The target is a Bacillaceae protein annotated as ubiquitin: MNMYIDITIDLTHYNGSVFDLRLSDYHSVKKVIDIARQAQHVSVPPREGYWIRVVNKETVFSGEQKLSDCGITNGDRLEIL

The starting design is an 80-residue minibinder: SMSLKQLKKKLISLVENSKKMSKAKKKKYLSFIYLFFKHVKEAKARHGIPDDDDNDDSAVFEGYRAVALILLELIQKANQ

In silico complex, binder last:
């Protein structure tokens, strides 16, 4: 069973902003990056591998991993690398 | 500056030689390091670059180097 979670996305490496999203934890990291870039109208392409840092947990994940498998949940801050 | 090959060796050494990290934390970091550098190896293959080539300063590898440097920072913090 997947759940909707509220997370903070940091797109500042891509000339975006820091903002909150509510989305399904079924999504892969890659899908979250695509959703975030669309929401902020970012034209700069993502780096190969689709990497994130979960700032508050000091961990790194790749694009193919699901949010739920990474233990990403409400209140986590995701820096898009 | 360090190449991706040099960064891999340094990252593994720092984790394996850590006196502060638990066994579980070492296993987690080592698993991610090997996964990450599997992606680097696959990227080198896609771009016709031998795995042991230290010339990885092209734009394609800029992102991989940034992630490797973040991993280095995280592991150094864990050793403090």
């Amino acid at each position: 069973m997947n759940m909707y979670i509220d997370i903070t996305i940091d797109l500042t490496h891509y000339n975006g902003s820091v903002f909150d999203l509510r989305l399904s934890d079924y999504h892969s990291v890659k899908k979250v990056i695509d959703i975030a870039r669309q929401a902020q109208h970012v034209s700069v392409p993502p780096r190969e591998g689709y990497w994130i840092r979960v700032v508050n947990k000091e961990t790194v994940f790749s694009g193919e991993q699901k949010l739920s498998d990474c233990g990403i949940t409400n209140g986590d801050r995701l820096e898009i690398l | 500056s360090m190449s991706l090959k040099q960064l891999k060796k340094k990252l593994i050494s720092l984790v394996e030689n850590s006196k502060k990290m638990s066994k579980a934390k070492k296993k987690k970091y080592l698993s991610f390091i090997y996964l990450f550098f599997k992606h680097v190896k696959e990227a080198k293959a896609r771009h016709g670059i031998p795995d042991d080539d230290d010339n990885d300063d092209s734009a394609v590898f800029e992102g991989y180097r940034a992630v490797a440097l973040i991993l280095l920072e995280l592991i150094q913090k864990a050793n403090q």

The site comprises strand residues of the target (R53, E58, T59, V60) and nearby loop residues, including R47, E48, W51, E64 and L81. From binder helix 2, F32, F36 and H39 gather around target W51, joined by Y64 and V67 from helix 3. Further along that helix, I70 rests against target R53 and L81. R46 on helix 2 and E73 on helix 3 form salt bridges with target E48 and R53, respectively. Residues not marked as the target's belong to the binder.

All structures and outcomes here are computed, and none rests on a binding measurement. Each mutant is built on and compared with the current lead, initially the starting design.

The double mutant H39M/Y64K ranks worse. In the current lead, both residues touch target W51, with H39 also hydrogen-bonding to target E64 and Y64 lying against target E48. Replacing two rings with flexible chains may loosen this cluster, but the mutant cannot be placed reliably and the two effects cannot be separated.

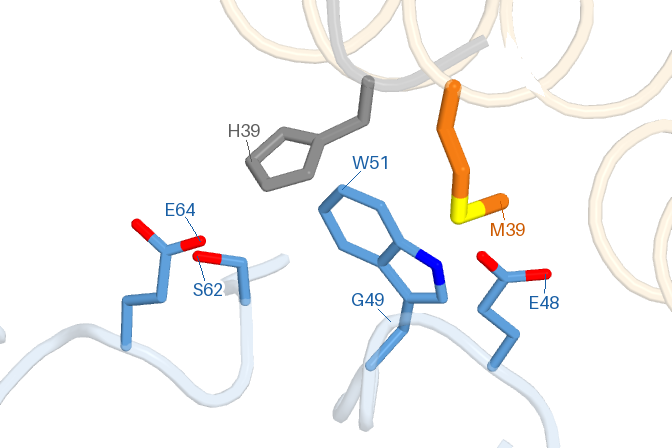
H39M is shown with target E48, W51, S62 and E64, with the old side chain gray, the new one orange and target residues blue. These views use one predicted model apiece and draw its polar contacts as dashes; some don't hold up in repeat predictions, and the text doesn't count them.

Combining Y29M with V67F is predicted to impair binding severely. Y29, on helix 2, only grazes target E58, whereas V67 sits against target W51 and L81. A phenyl ring may be too large for the valine's space, although no dependable model of the complex emerges and Y29M could contribute.

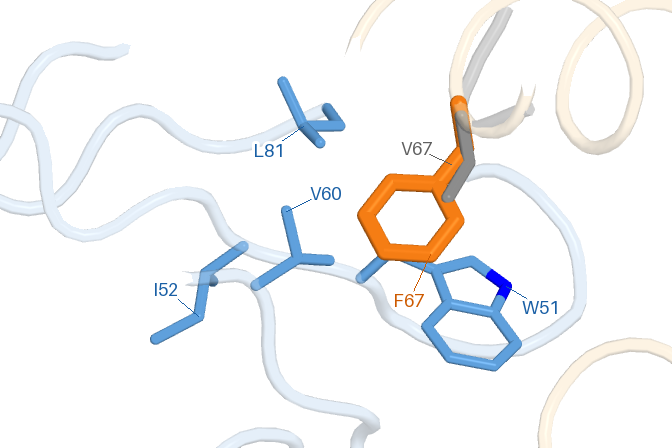
V67F is overlaid on the earlier design's pose, beside target W51, V60 and L81.

H39I alone ranks worse than the current lead. Isoleucine offers neither the flat ring that histidine sets against target W51 nor a hydrogen-bonding group for target E64. Either loss could matter, but the mutant's binding geometry is uncertain.

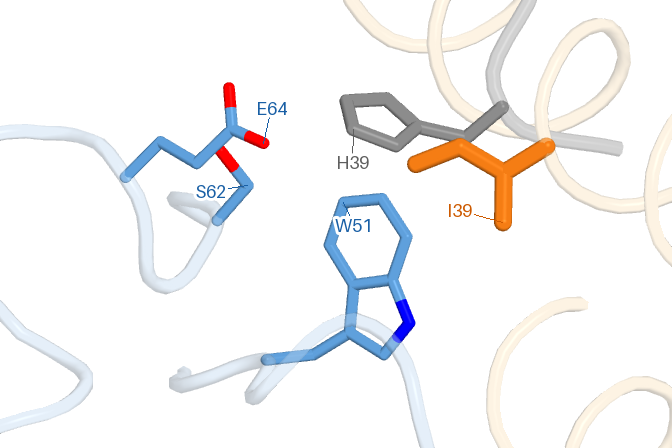
H39I is shown with target W51, S62 and E64.

With F32L and A43Q, both on helix 2, the ranking is essentially unchanged. F32 lies against target W51 and V60, while the smaller L32 only brushes target T59 and V60. Q43 makes fuller contact with target E48 than alanine does, and H39 reaches target S62. Losses and gains may cancel, or both may be minor. Neither mutation is kept.

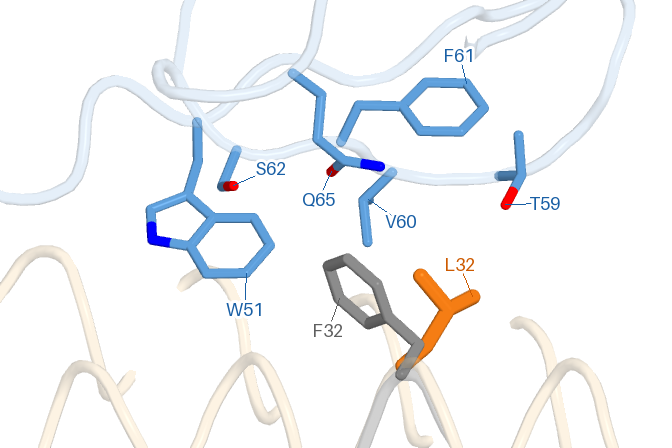
F32L is shown among target W51, T59, V60 and S62.

R46N has little predicted effect on binding and is not retained. The shorter, neutral asparagine gives up the salt bridge from helix 2 to target E48. The binder also shifts, bringing K25 to target E58, L35 to target W51 and I70 to target H13. The bridge appears dispensable, perhaps because these contacts compensate.

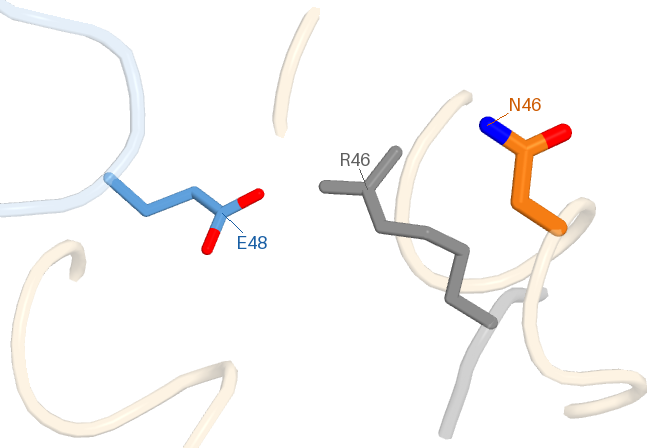
R46N is shown beside target E48.

The helix 3 pair I70Q and K77Y ranks worse. In the current lead, I70 presents a hydrocarbon surface to target R53 and L81, and K77 holds its positive charge near that same arginine. Tyrosine should remove the repulsion, while a polar glutamine may be a poor partner for the leucine. The mutant's placement is unreliable, however, and neither mutation can be blamed alone.

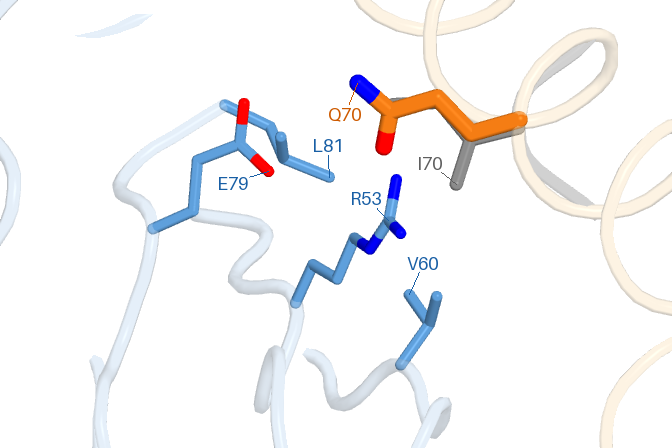
I70Q is superimposed on the earlier design's pose, near target R53, V60 and L81.

F32G ranks far better and becomes the current lead. Glycine keeps none of the phenylalanine's contacts with target W51 and V60, but the interface changes elsewhere. On helix 3, E62 and K77 gain salt bridges with target R47 and E58, and V67 trades target L81 for target V60. H39 loses its hydrogen bond to target E64. Removing the whole side chain plausibly lets helix 3 settle more favorably, in a way that the earlier change to leucine does not.

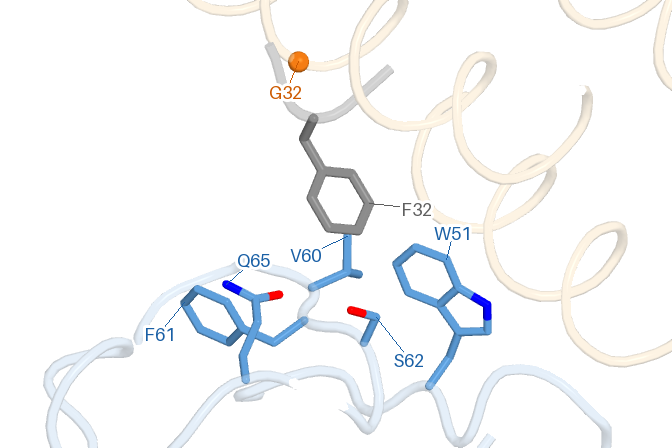
F32G is shown with target W51, V60, F61 and S62.

At the same position, G32Q is predicted to impair binding. Where glycine has no lasting contact, glutamine hydrogen-bonds to target T59, and H39 gains hydrogen bonds to target S62 and E64. V67, however, no longer reaches target V60. The added polar bonds may not make up for that lost hydrophobic contact, and the current lead keeps its glycine.

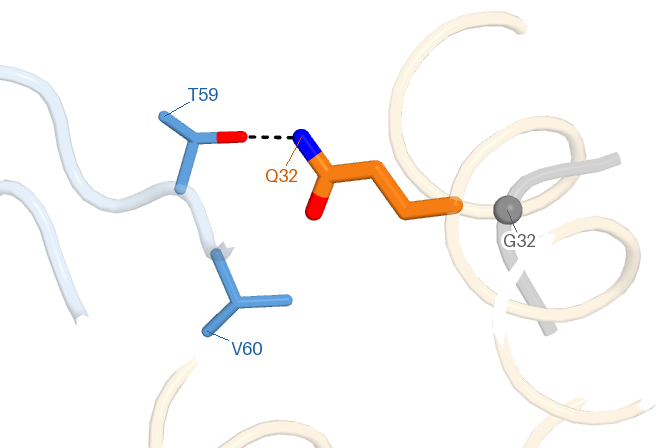
G32Q is shown next to target T59 and V60.

The mutant carrying M21L and H39A ranks far worse. Position 21 lies in a loop and makes no consistent contact with the target as either residue. A39 still touches target W51, but the binder moves. Y64 leaves target W51, H47 loses its hydrogen bond to target E48, and the bridge from E62 to target R47 breaks. New contacts from K25, K28 and L35 to target E58, T59 and W51, respectively, evidently do not compensate. Loss of the histidine ring is the likelier cause, although H39A is not tested alone.

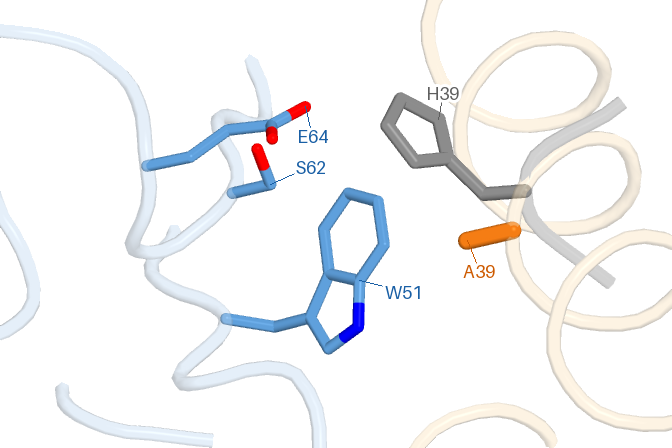
H39A is shown with target W51, S62 and E64.

For V67L, the prediction is a large impairment of binding. In the current lead, this helix 3 valine fits against target W51 and V60. Leucine is also hydrophobic, but it is longer and branches farther from the backbone, so it may overfill the space. The modelled complex is too uncertain to confirm this.

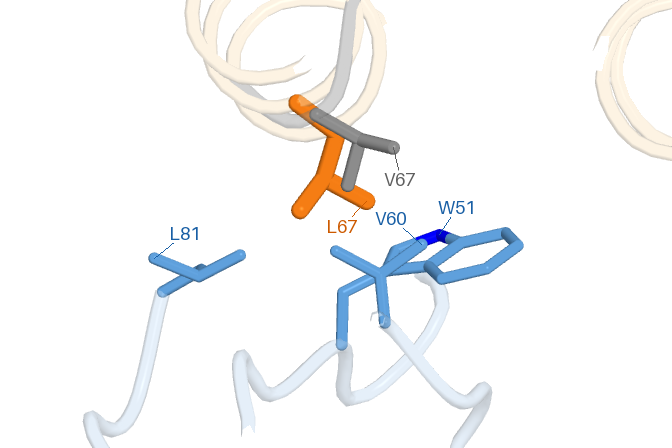
V67L is overlaid on the earlier design's pose, with target W51, V60 and L81.

I70D ranks far worse than the current lead. It replaces the isoleucine that rests on target R53 and L81 with a short, charged side chain, and the mutant finds no reliable position on the target. Although aspartate complements the arginine's charge, it probably pays too much in lost hydrophobic contact and in shedding water beside the leucine.

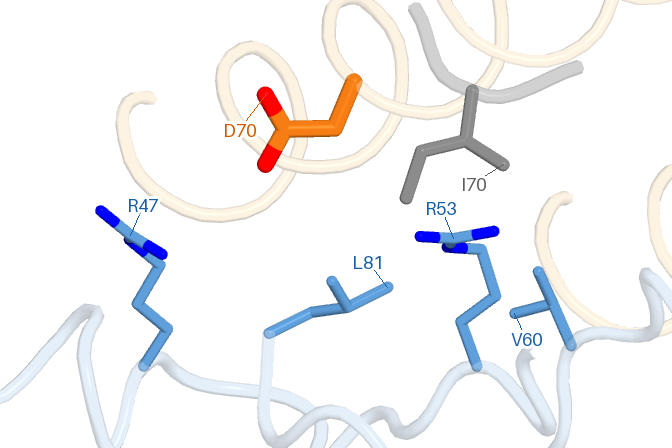
I70D is shown among target R47, R53, V60 and L81.

H39M, this time on its own, is predicted to impair binding. Methionine preserves the contact with target W51 and adds one with target S62, but V67 parts from target V60. Since H39 has no hydrogen bond to target E64 in the current lead, the preference for histidine may owe something to the shape of its ring.

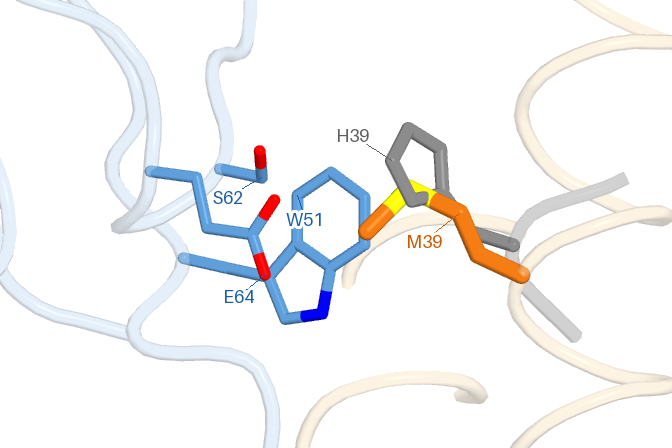
H39M is shown beside target W51, S62 and E64.

A66I, on helix 3, is predicted to improve binding and joins F32G in the current lead. Alanine only just reaches target R47, whereas isoleucine lies against both target R47 and L81. H39 also regains its hydrogen bond to target E64. The larger side chain probably fills unused space, meeting the leucine and the aliphatic part of the arginine.

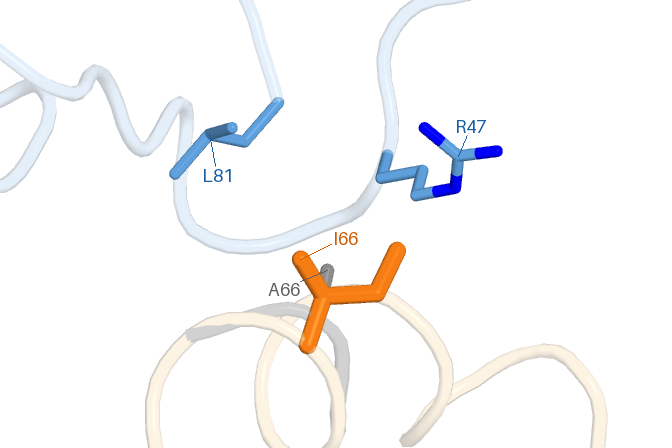
A66I is shown with target R47 and L81.

Together, G32Q and F36L rank better, and both are carried forward with A66I. Unlike glycine, Q32 engages the target strand, hydrogen-bonding to target T59 and to the backbone of target V60 while also resting against that valine. L36 maintains the phenylalanine's contact with target W51. In addition, Y29 hydrogen-bonds to the backbone of target E58, L35 meets target W51 and L71 meets target V60.

Because G32Q alone ranks worse in the earlier background, its value seems to depend on its surroundings. The smaller residue one turn along helix 2 may leave room for glutamine and close hydrophobic packing at once. F36L is not tested separately, however, and I66 is now present too, so the gain cannot be assigned to either mutation.

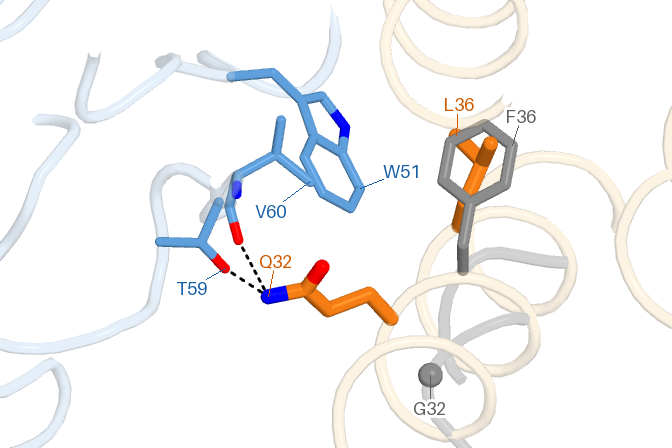
G32Q and F36L are shown with target W51, T59 and V60.

V67I ranks far worse. Isoleucine retains the valine's contact with target W51 and gains one with target L81, so the contacts alone do not account for the drop. Taken with the leucine and phenylalanine mutants, the result suggests that this position has no room for even one extra carbon.

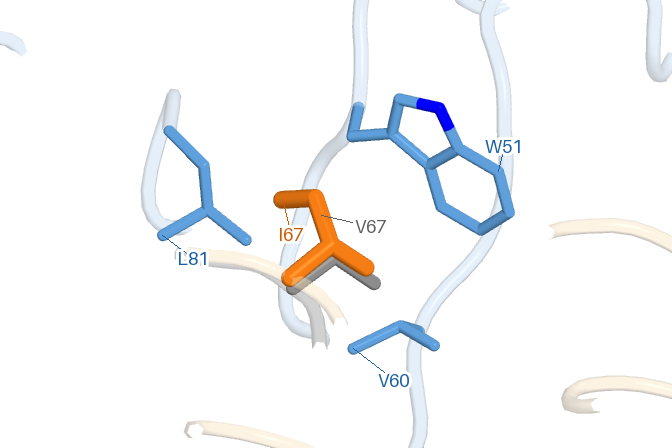
V67I is shown near target W51, V60 and L81.

I70D, repeated in this background, is again predicted to impair binding severely. Here the aspartate stays against target R53 and forms a salt bridge with it, and Y64 gains a hydrogen bond to target E48, but the isoleucine's contact with target L81 is gone. A charge pair is apparently no substitute for hydrophobic packing at this position.

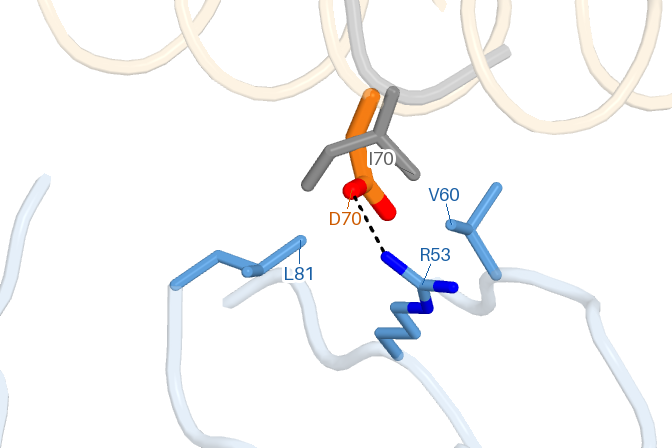
I70D is shown with target R53, V60 and L81.

The best design overall carries F32Q, F36L and A66I relative to the starting design. It ranks far better than that design, and its interface is predicted with confidence.

Its sequence is: SMSLKQLKKKLISLVENSKKMSKAKKKKYLSQIYLLFKHVKEAKARHGIPDDDDNDDSAVFEGYRIVALILLELIQKANQ

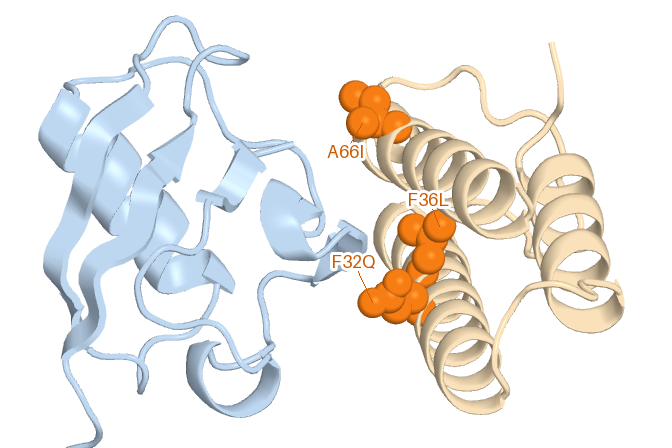
The whole final complex is shown with the target pale blue, the binder pale orange and the side chains that differ from the start as orange spheres.

The predictions favor a binder whose two helices fit closely around target W51, using L35, L36 and H39 on helix 2 and Y64 and V67 on helix 3. Position 67 prefers valine to every larger side chain tried, and position 39 prefers histidine to the aliphatic alternatives and methionine. Beside this cluster, isoleucines at 66 and 70 cover target L81 and the flanking target arginines R47 and R53, while L71 meets target V60. Position 32 does well as glycine when F36 is present, or as a glutamine bonded to the target strand when accompanied by L36 and I66.

Around the edge, the best-ranked design pairs E62 and E73 with target R47 and R53, and R46 and K77 with target E48 and E58, although the R46 bridge appears optional in the starting design. The predictions argue against keeping phenylalanines at both 32 and 36, enlarging V67, replacing H39, or trading the hydrophobic contact of I70 for an aspartate, even one that forms a salt bridge.